# Replacements in a minibinder against a Nakamurella acetyltransferase

The target is a predicted acetyltransferase of the GNAT superfamily from Nakamurella.

Target sequence: MLWSTTQSHPDAARRTIRDPLRAALSPGCVTIPDMTGSKGEHVIEHLEAQRRFRLSVDGAEAAVLDYLERPGVRDVTHTYADPRFRGTGAASELVQRVFDDTRARGLKIVPSCPYIPVWVSRHPDEKDLIAR

Starting binder sequence: SELDEAFEKFFYKNKDKIFYPKEYAEEKGVSPEELKLRDKLKNMFVDAYILYMEGPDEEEVERKFREVKKLFKEIFGED

Here is the predicted structure of the unmutated complex.
Amino acid sequence: MLWSTTQSHPDAARRTIRDPLRAALSPGCVTIPDMTGSKGEHVIEHLEAQRRFRLSVDGAEAAVLDYLERPGVRDVTHTYADPRFRGTGAASELVQRVFDDTRARGLKIVPSCPYIPVWVSRHPDEKDLIAR
Amino acid sequence: SELDEAFEKFFYKNKDKIFYPKEYAEEKGVSPEELKLRDKLKNMFVDAYILYMEGPDEEEVERKFREVKKLFKEIFGED
């Protein structure tokens, strides 16, 4: 059996996936989710020279992730969440961006700090990015 | 902080036991009963660390962390 296409029969409740086509045509529900209070002043910066990702909220540093470069991997050694922003999802949002960036660059992650495996436990679809 | 150091020291020392891949455990013949306890331990560590990262209450975090260490000893220690 040659598996060269998406796995499943095209039926997949595309449901929505294709519904995603519809969603792509109207990006985000009304996408003016503005205004619900937590305004998205979240800014994520990849400070490549410092091997650091930083998420700021309204100019205040809410979360930081540090890594070392090694052949083929980013060795994530430290993740910090500012107590003022704990419970807001800032650290999780930052880790998600780190995974997305790392995947886009064809690299893997070594989880040398505790938050990475903790985070992956709640995001199992990202497990393939862990070096091993 | 002291709590930071405690979590990192415990994690660094024990991560291969806490986040042990299920397939490796099955390959080594770990019993279903032990796999269940290991999964519980992982979930408890995850919960404690998330509370630490997301909550301000160090006392509750310390209590949860003690429970993690207690179960860890039950599974891997003398008890």

All structures and changes in binding described here come from computation, not from experiment.

## Mutant 1: F19Y/Y49F

F19Y/Y49F is expected to reduce affinity relative to the starting binder, which remains the template, meaning the best design so far. In the template, binder F19 in helix 1 rests against target P117, and binder Y49 in helix 2 lies against target P114, Y115 and V118. One ring gains a hydroxyl and the other loses one. The mutant cannot be placed reliably on the target, so its contacts are unknown.

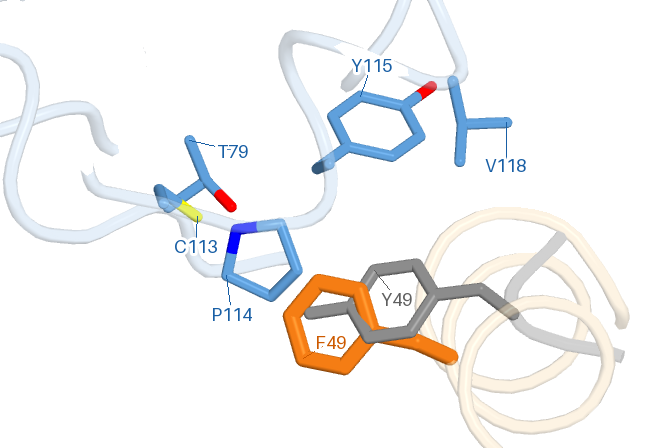
Y49F beside target P114, Y115 and V118, with the old side chain gray, the new one orange and target residues blue. Dashes in these pictures mark polar contacts in a single prediction; the text counts only contacts that most of the models share.

## Mutant 2: F11W/Y52V

F11W/Y52V is a poorer predicted binder than the template. Binder F11 originally fits against target S112, C113, P114 and P117, while binder Y52 makes a backbone hydrogen bond with target R86. Tryptophan may be too bulky for the first site, and valine, which branches close to the backbone, may weaken helix 2. With the mutant's binding mode uncertain, both ideas remain guesses.

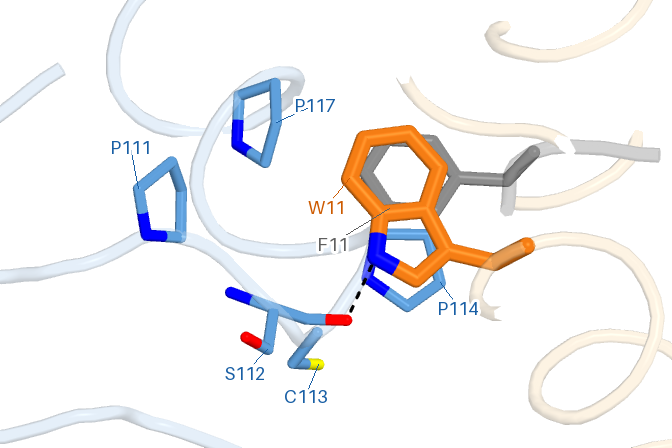
F11W with target S112, C113, P114 and P117.

## Mutant 3: F11W/F19W/F45I

Together, F11W/F19W/F45I are predicted to destabilize the complex greatly. All three binder phenylalanines touch target prolines, with F45 meeting target P114 and V118. Aromatic rings pack well against proline, and enlarging two while removing the third could spoil that fit. No dependable arrangement emerges to show which replacement matters most.

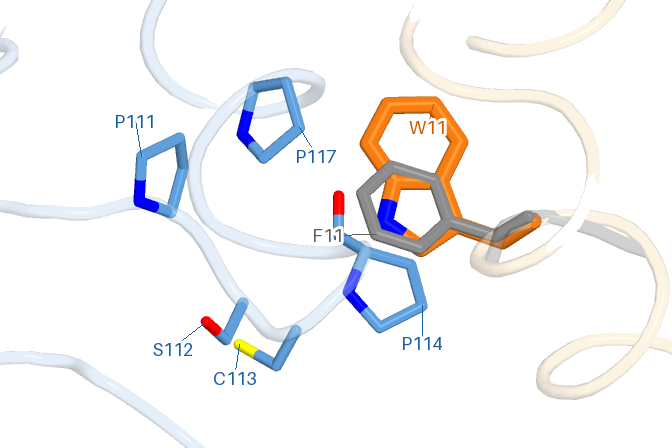
F11W near the target stretch from P111 to P114, and P117.

## Mutant 4: M53D

M53D alone is expected to reduce affinity sharply. Binder M53 lays its flexible, nonpolar side chain against target Y115. Aspartate is short, charged and costly to remove from water, so it probably cannot cover that ring, although the mutant's position is too uncertain to confirm this.

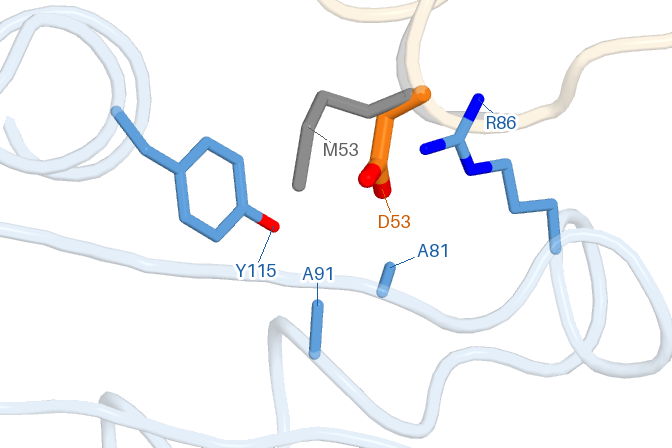
M53D among target A81, R86, A91 and Y115.

## Mutant 5: F11L/Y52W/E54D

F11L/Y52W/E54D makes a much poorer predicted binder, with no well-defined placement. Leucine removes the binder ring that lies against target P114 and P117. The other replacements affect the end of helix 2, where binder Y52 and E54 form backbone hydrogen bonds with target R86 and G87, respectively. A disturbance in either region could be responsible.

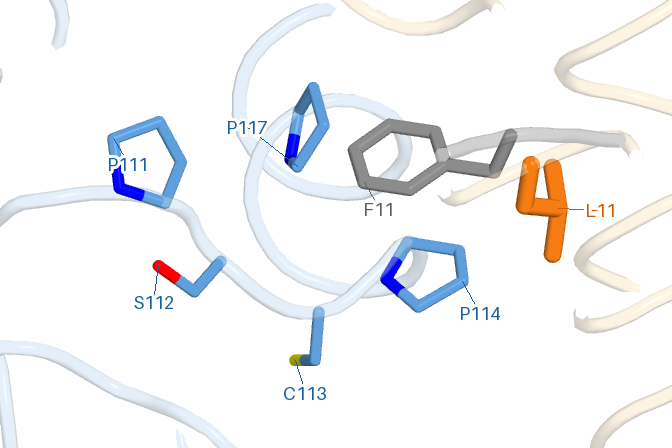
F11L next to target S112, C113, P114 and P117.

## Mutant 6: E54L

E54L is predicted to destabilize the complex severely. Binder E54 bonds to target G87 through main-chain atoms, which leucine also has, yet the mutant cannot be positioned with confidence. The original contact does not explain so large a loss. Perhaps glutamate's charge matters near target R86.

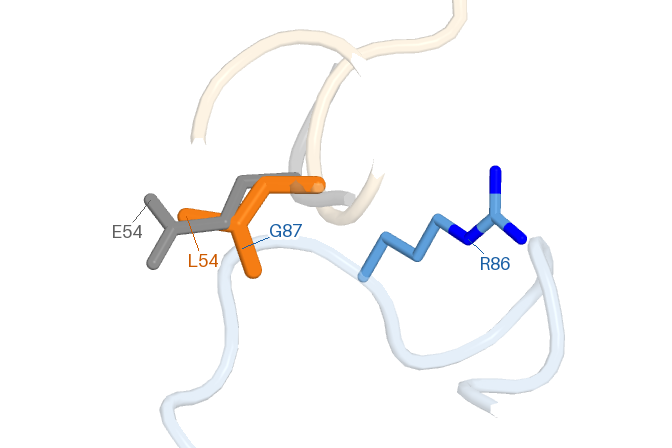
E54L alongside target R86 and G87.

## Mutant 7: Y49F

On its own, Y49F is expected to reduce affinity. Phenylalanine retains the ring that meets target P114, Y115 and V118 in the template, but the modelled complex becomes unreliable. The hydroxyl therefore seems useful even without an identified hydrogen bond to the target, and its removal may also account for mutant 1.

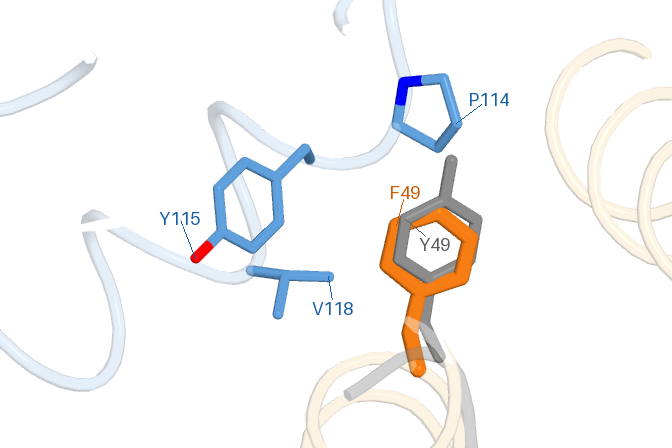
Y49F with target P114, Y115 and V118.

## Mutant 8: D4E

D4E is expected to enhance affinity, and this mutant becomes the template. Binder D4, in helix 1, has no consistent contact with the target, whereas E4 just grazes target H78. Glutamate carries the same charge one carbon farther out and generally suits a helix better. The contact is so faint that helix stability may be part of the explanation.

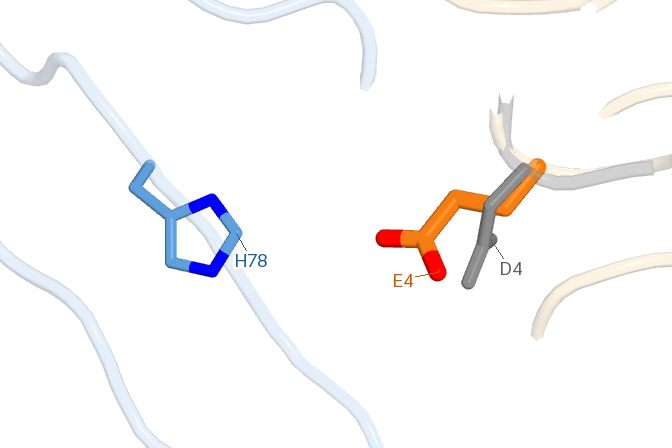
D4E and target H78.

## Mutant 9: V46I

V46I yields a poorer predicted binder and is set aside. Binder V46 touches target V118 and S121, but I46 keeps only V118. The extra carbon may alter how helix 2 sits against the target helix. Binder F45 picks up a contact with target P114 relative to the current template, apparently without making up the difference.

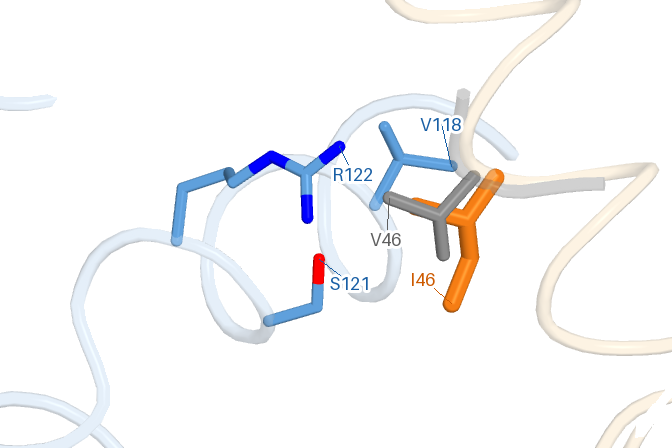
V46I beside target V118, S121 and R122.

## Mutant 10: I50E

I50E is predicted to stabilize the complex and is carried forward. Binder I50 lies against target V118 and R122. E50 gives up V118 but stays against R122 and forms a salt bridge with it, while binder F45 again gains target P114.

The charge pair is the likely benefit. Isoleucine can only pack against arginine, whereas glutamate can both lie along it and match its positive tip.

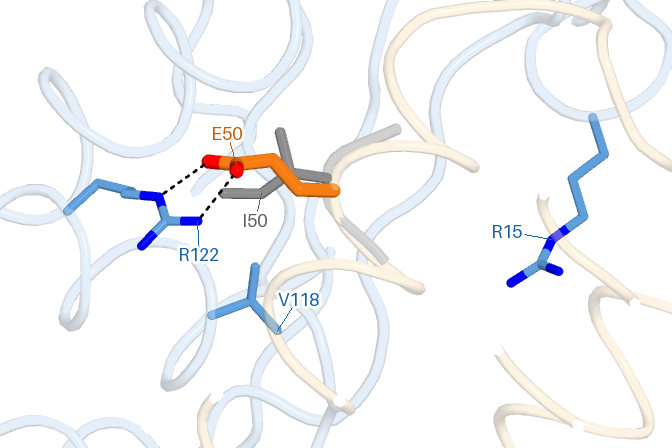
I50E with target R15, V118 and R122.

## Mutant 11: M53Q

M53Q is expected to reduce affinity, so the template stands. Binder Q53 still touches target Y115, but the binder shifts: its E50 reaches target V118, and its E54 loses the backbone hydrogen bond to target G87. Glutamine is about as long as methionine but more polar, and it may seat this end of the helix less well.

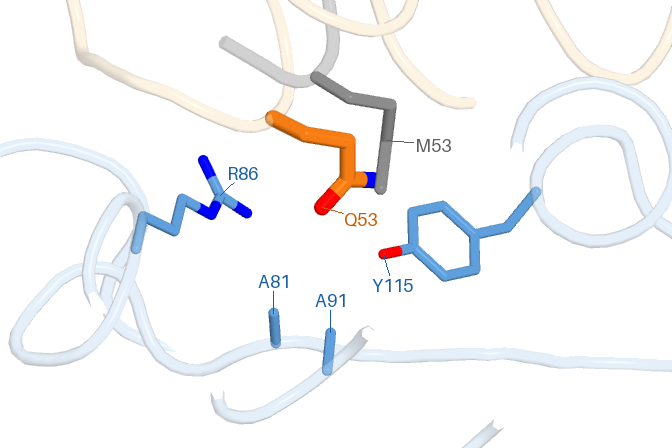
M53Q among target A81, R86, A91 and Y115.

## Mutant 12: A25G/G55S

A25G/G55S is a better predicted binder and takes over as the template. Both positions lie in binder loops. Position 25 has no lasting target contact before or after, and S55 lacks even the glancing contact of G55 with target R86. These contacts do not explain the gain, though moving a glycine from one loop to another could change where the binder flexes.

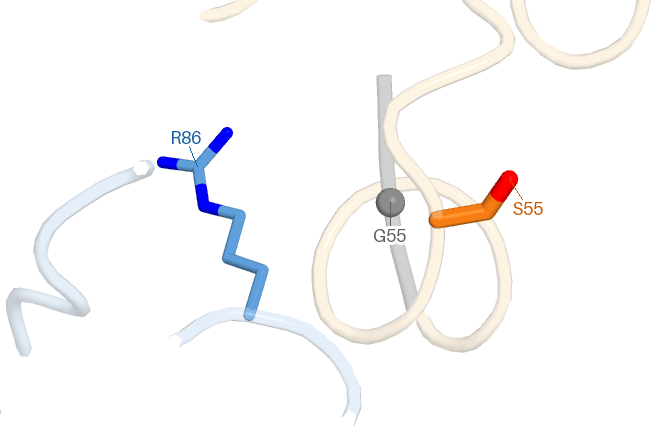
G55S near target R86.

## Mutant 13: V46I/L51A

V46I/L51A is predicted to destabilize the complex, and neither replacement is kept. Binder I46 retains both of valine's partners, target V118 and S121, and binder position 51 has no steady partner in either form. The binder nevertheless moves on the target. Added bulk at 46 or lost internal packing at 51 could cause this.

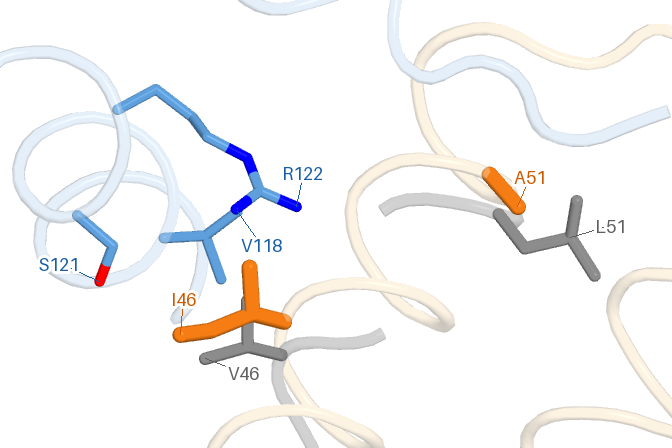
V46I/L51A with target V118, S121 and R122.

## Mutant 14: S1D/P21A/V46I

The combination S1D/P21A/V46I is expected to reduce affinity, leaving the template unchanged. Binder D1 forms a salt bridge with target R86 that serine lacked, I46 still meets target V118 and S121, and binder loop position 21 remains without a steady contact. A charge pair at a mobile chain end may be worth little, or the other replacements may outweigh it.

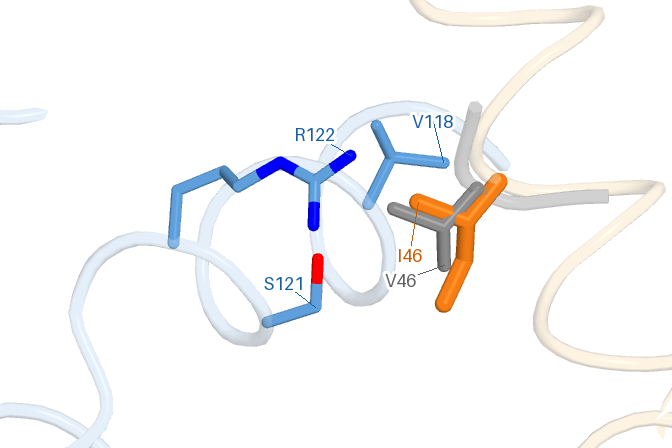
V46I next to target V118, S121 and R122.

## Mutant 15: V46I/M53Q/E60K

V46I/M53Q/E60K is a poorer predicted binder and is dropped. In this template, binder M53 touches target A81 as well as Y115, and Q53 keeps only Y115. As in mutant 11, binder E50 gains target V118 while binder E54 loses its bond to target G87. Binder I46 preserves valine's contacts, and position 60 in helix 3 has no steady ones. The repeated pattern implicates M53Q, though it is not isolated here.

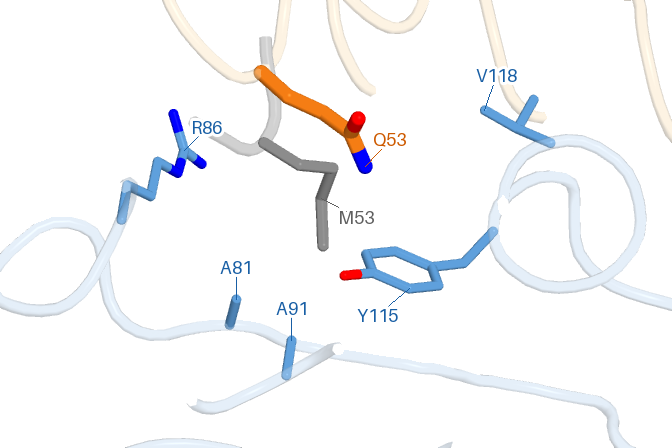
M53Q with target A81, R86, Y115 and V118.

## Mutant 16: F10W/E27K/V46I

The combination F10W/E27K/V46I is predicted to stabilize the complex, and all three replacements enter the template. Binder positions 10 and 27 have no steady target contact before or after, and I46 keeps target S121 while losing V118.

The new contacts arise in helix 1. Binder Y12 hydrogen-bonds to the backbone of target T77 and packs against target C113, and binder K15 bonds to the backbone of target P111. Meanwhile, binder F11 lets go of target C113 and P117. Neighboring W10 may help reseat the helix, but no single replacement can be credited, particularly as every earlier mutant containing V46I fared worse than its template.

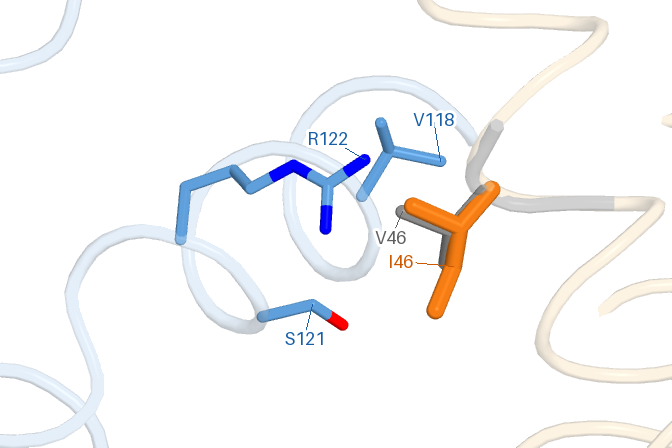
V46I alongside target V118, S121 and R122.

## Mutant 17: M53Q

On the new template, M53Q is expected to reduce affinity greatly. Binder Q53 remains against target Y115, but once more binder E50 gains target V118 and binder E54 loses its backbone bond to target G87. The added helix 1 contacts apparently do not relieve the need for methionine.

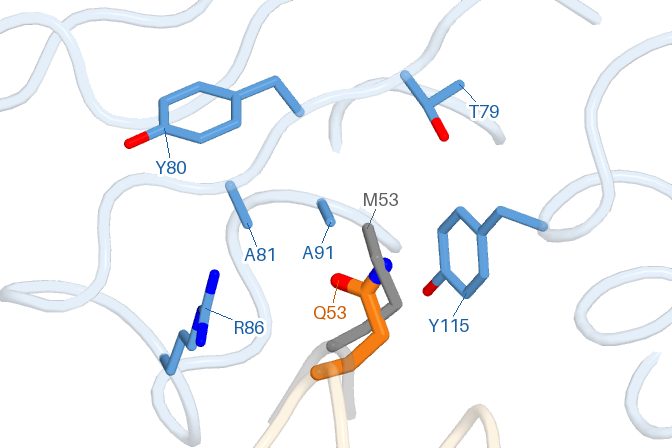
M53Q among target Y80, A81, R86 and Y115.

## Mutant 18: M53Q/E60K

M53Q/E60K is a far poorer predicted binder than the template and is not kept. Binder Q53 touches target Y115 as methionine does, and reversing the charge at binder position 60 creates no steady contact. Because M53Q alone produces a large predicted loss on this template, it is probably the main cause.

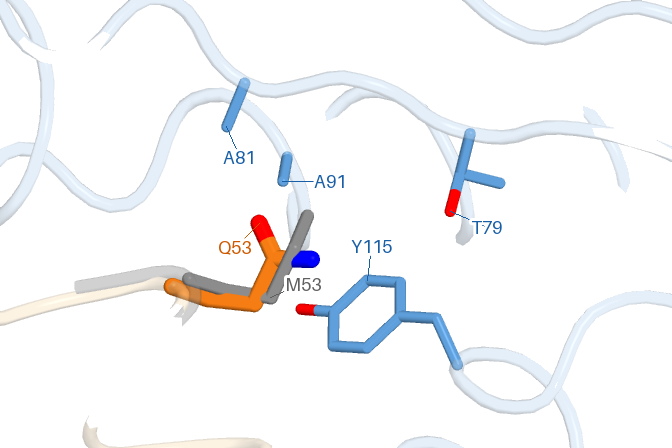
M53Q beside target T79, A81, A91 and Y115.

## The resulting design

The best design overall is mutant 16, which carries D4E/F10W/A25G/E27K/V46I/I50E/G55S. It is a far better predicted binder than the starting design, and its interface is modelled with confidence.

Final binder sequence: SELEEAFEKWFYKNKDKIFYPKEYGEKKGVSPEELKLRDKLKNMFIDAYELYMESPDEEEVERKFREVKKLFKEIFGED

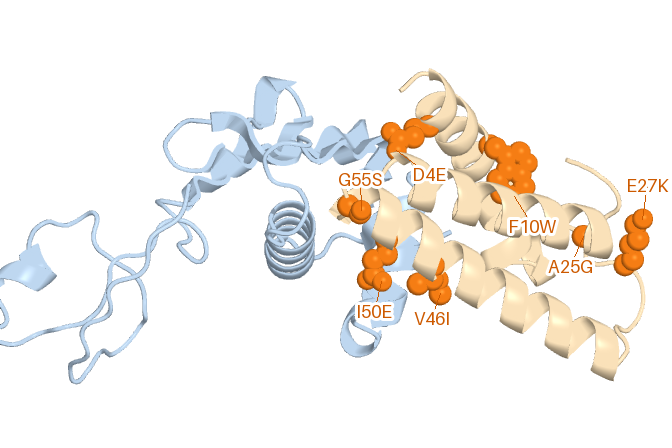
The whole final complex, with the target pale blue, the binder pale orange and side chains that differ from the start as orange spheres.

## What this target wants from a binder

The predictions favor aromatic and nonpolar cover for target P114, Y115, P117 and V118, supplied by binder F11, F19, F45, Y49 and M53. Single replacements support tyrosine over phenylalanine at 49, and methionine over aspartate or glutamine at 53. The case for the three phenylalanines is less direct, since they are only changed in combinations.

Around that patch, the predictions favor matched polar groups. Binder D47 and E50 pair with target R122, and binder E23 pairs with target R132, against which binder Y20 also rests. Binder Y12, K15 and E54 hydrogen-bond to the target backbone at T77, P111 and G87, respectively.

The replacements to avoid, by these predictions, are M53D, M53Q, E54L and Y49F. Binder position 46 holds a branched, nonpolar side chain near target S121, but isoleucine is disfavored alone and appears in only one favorable combination. Positions with little direct contact are also worth exploring, provided the central packing and the backbone bond to target G87 survive.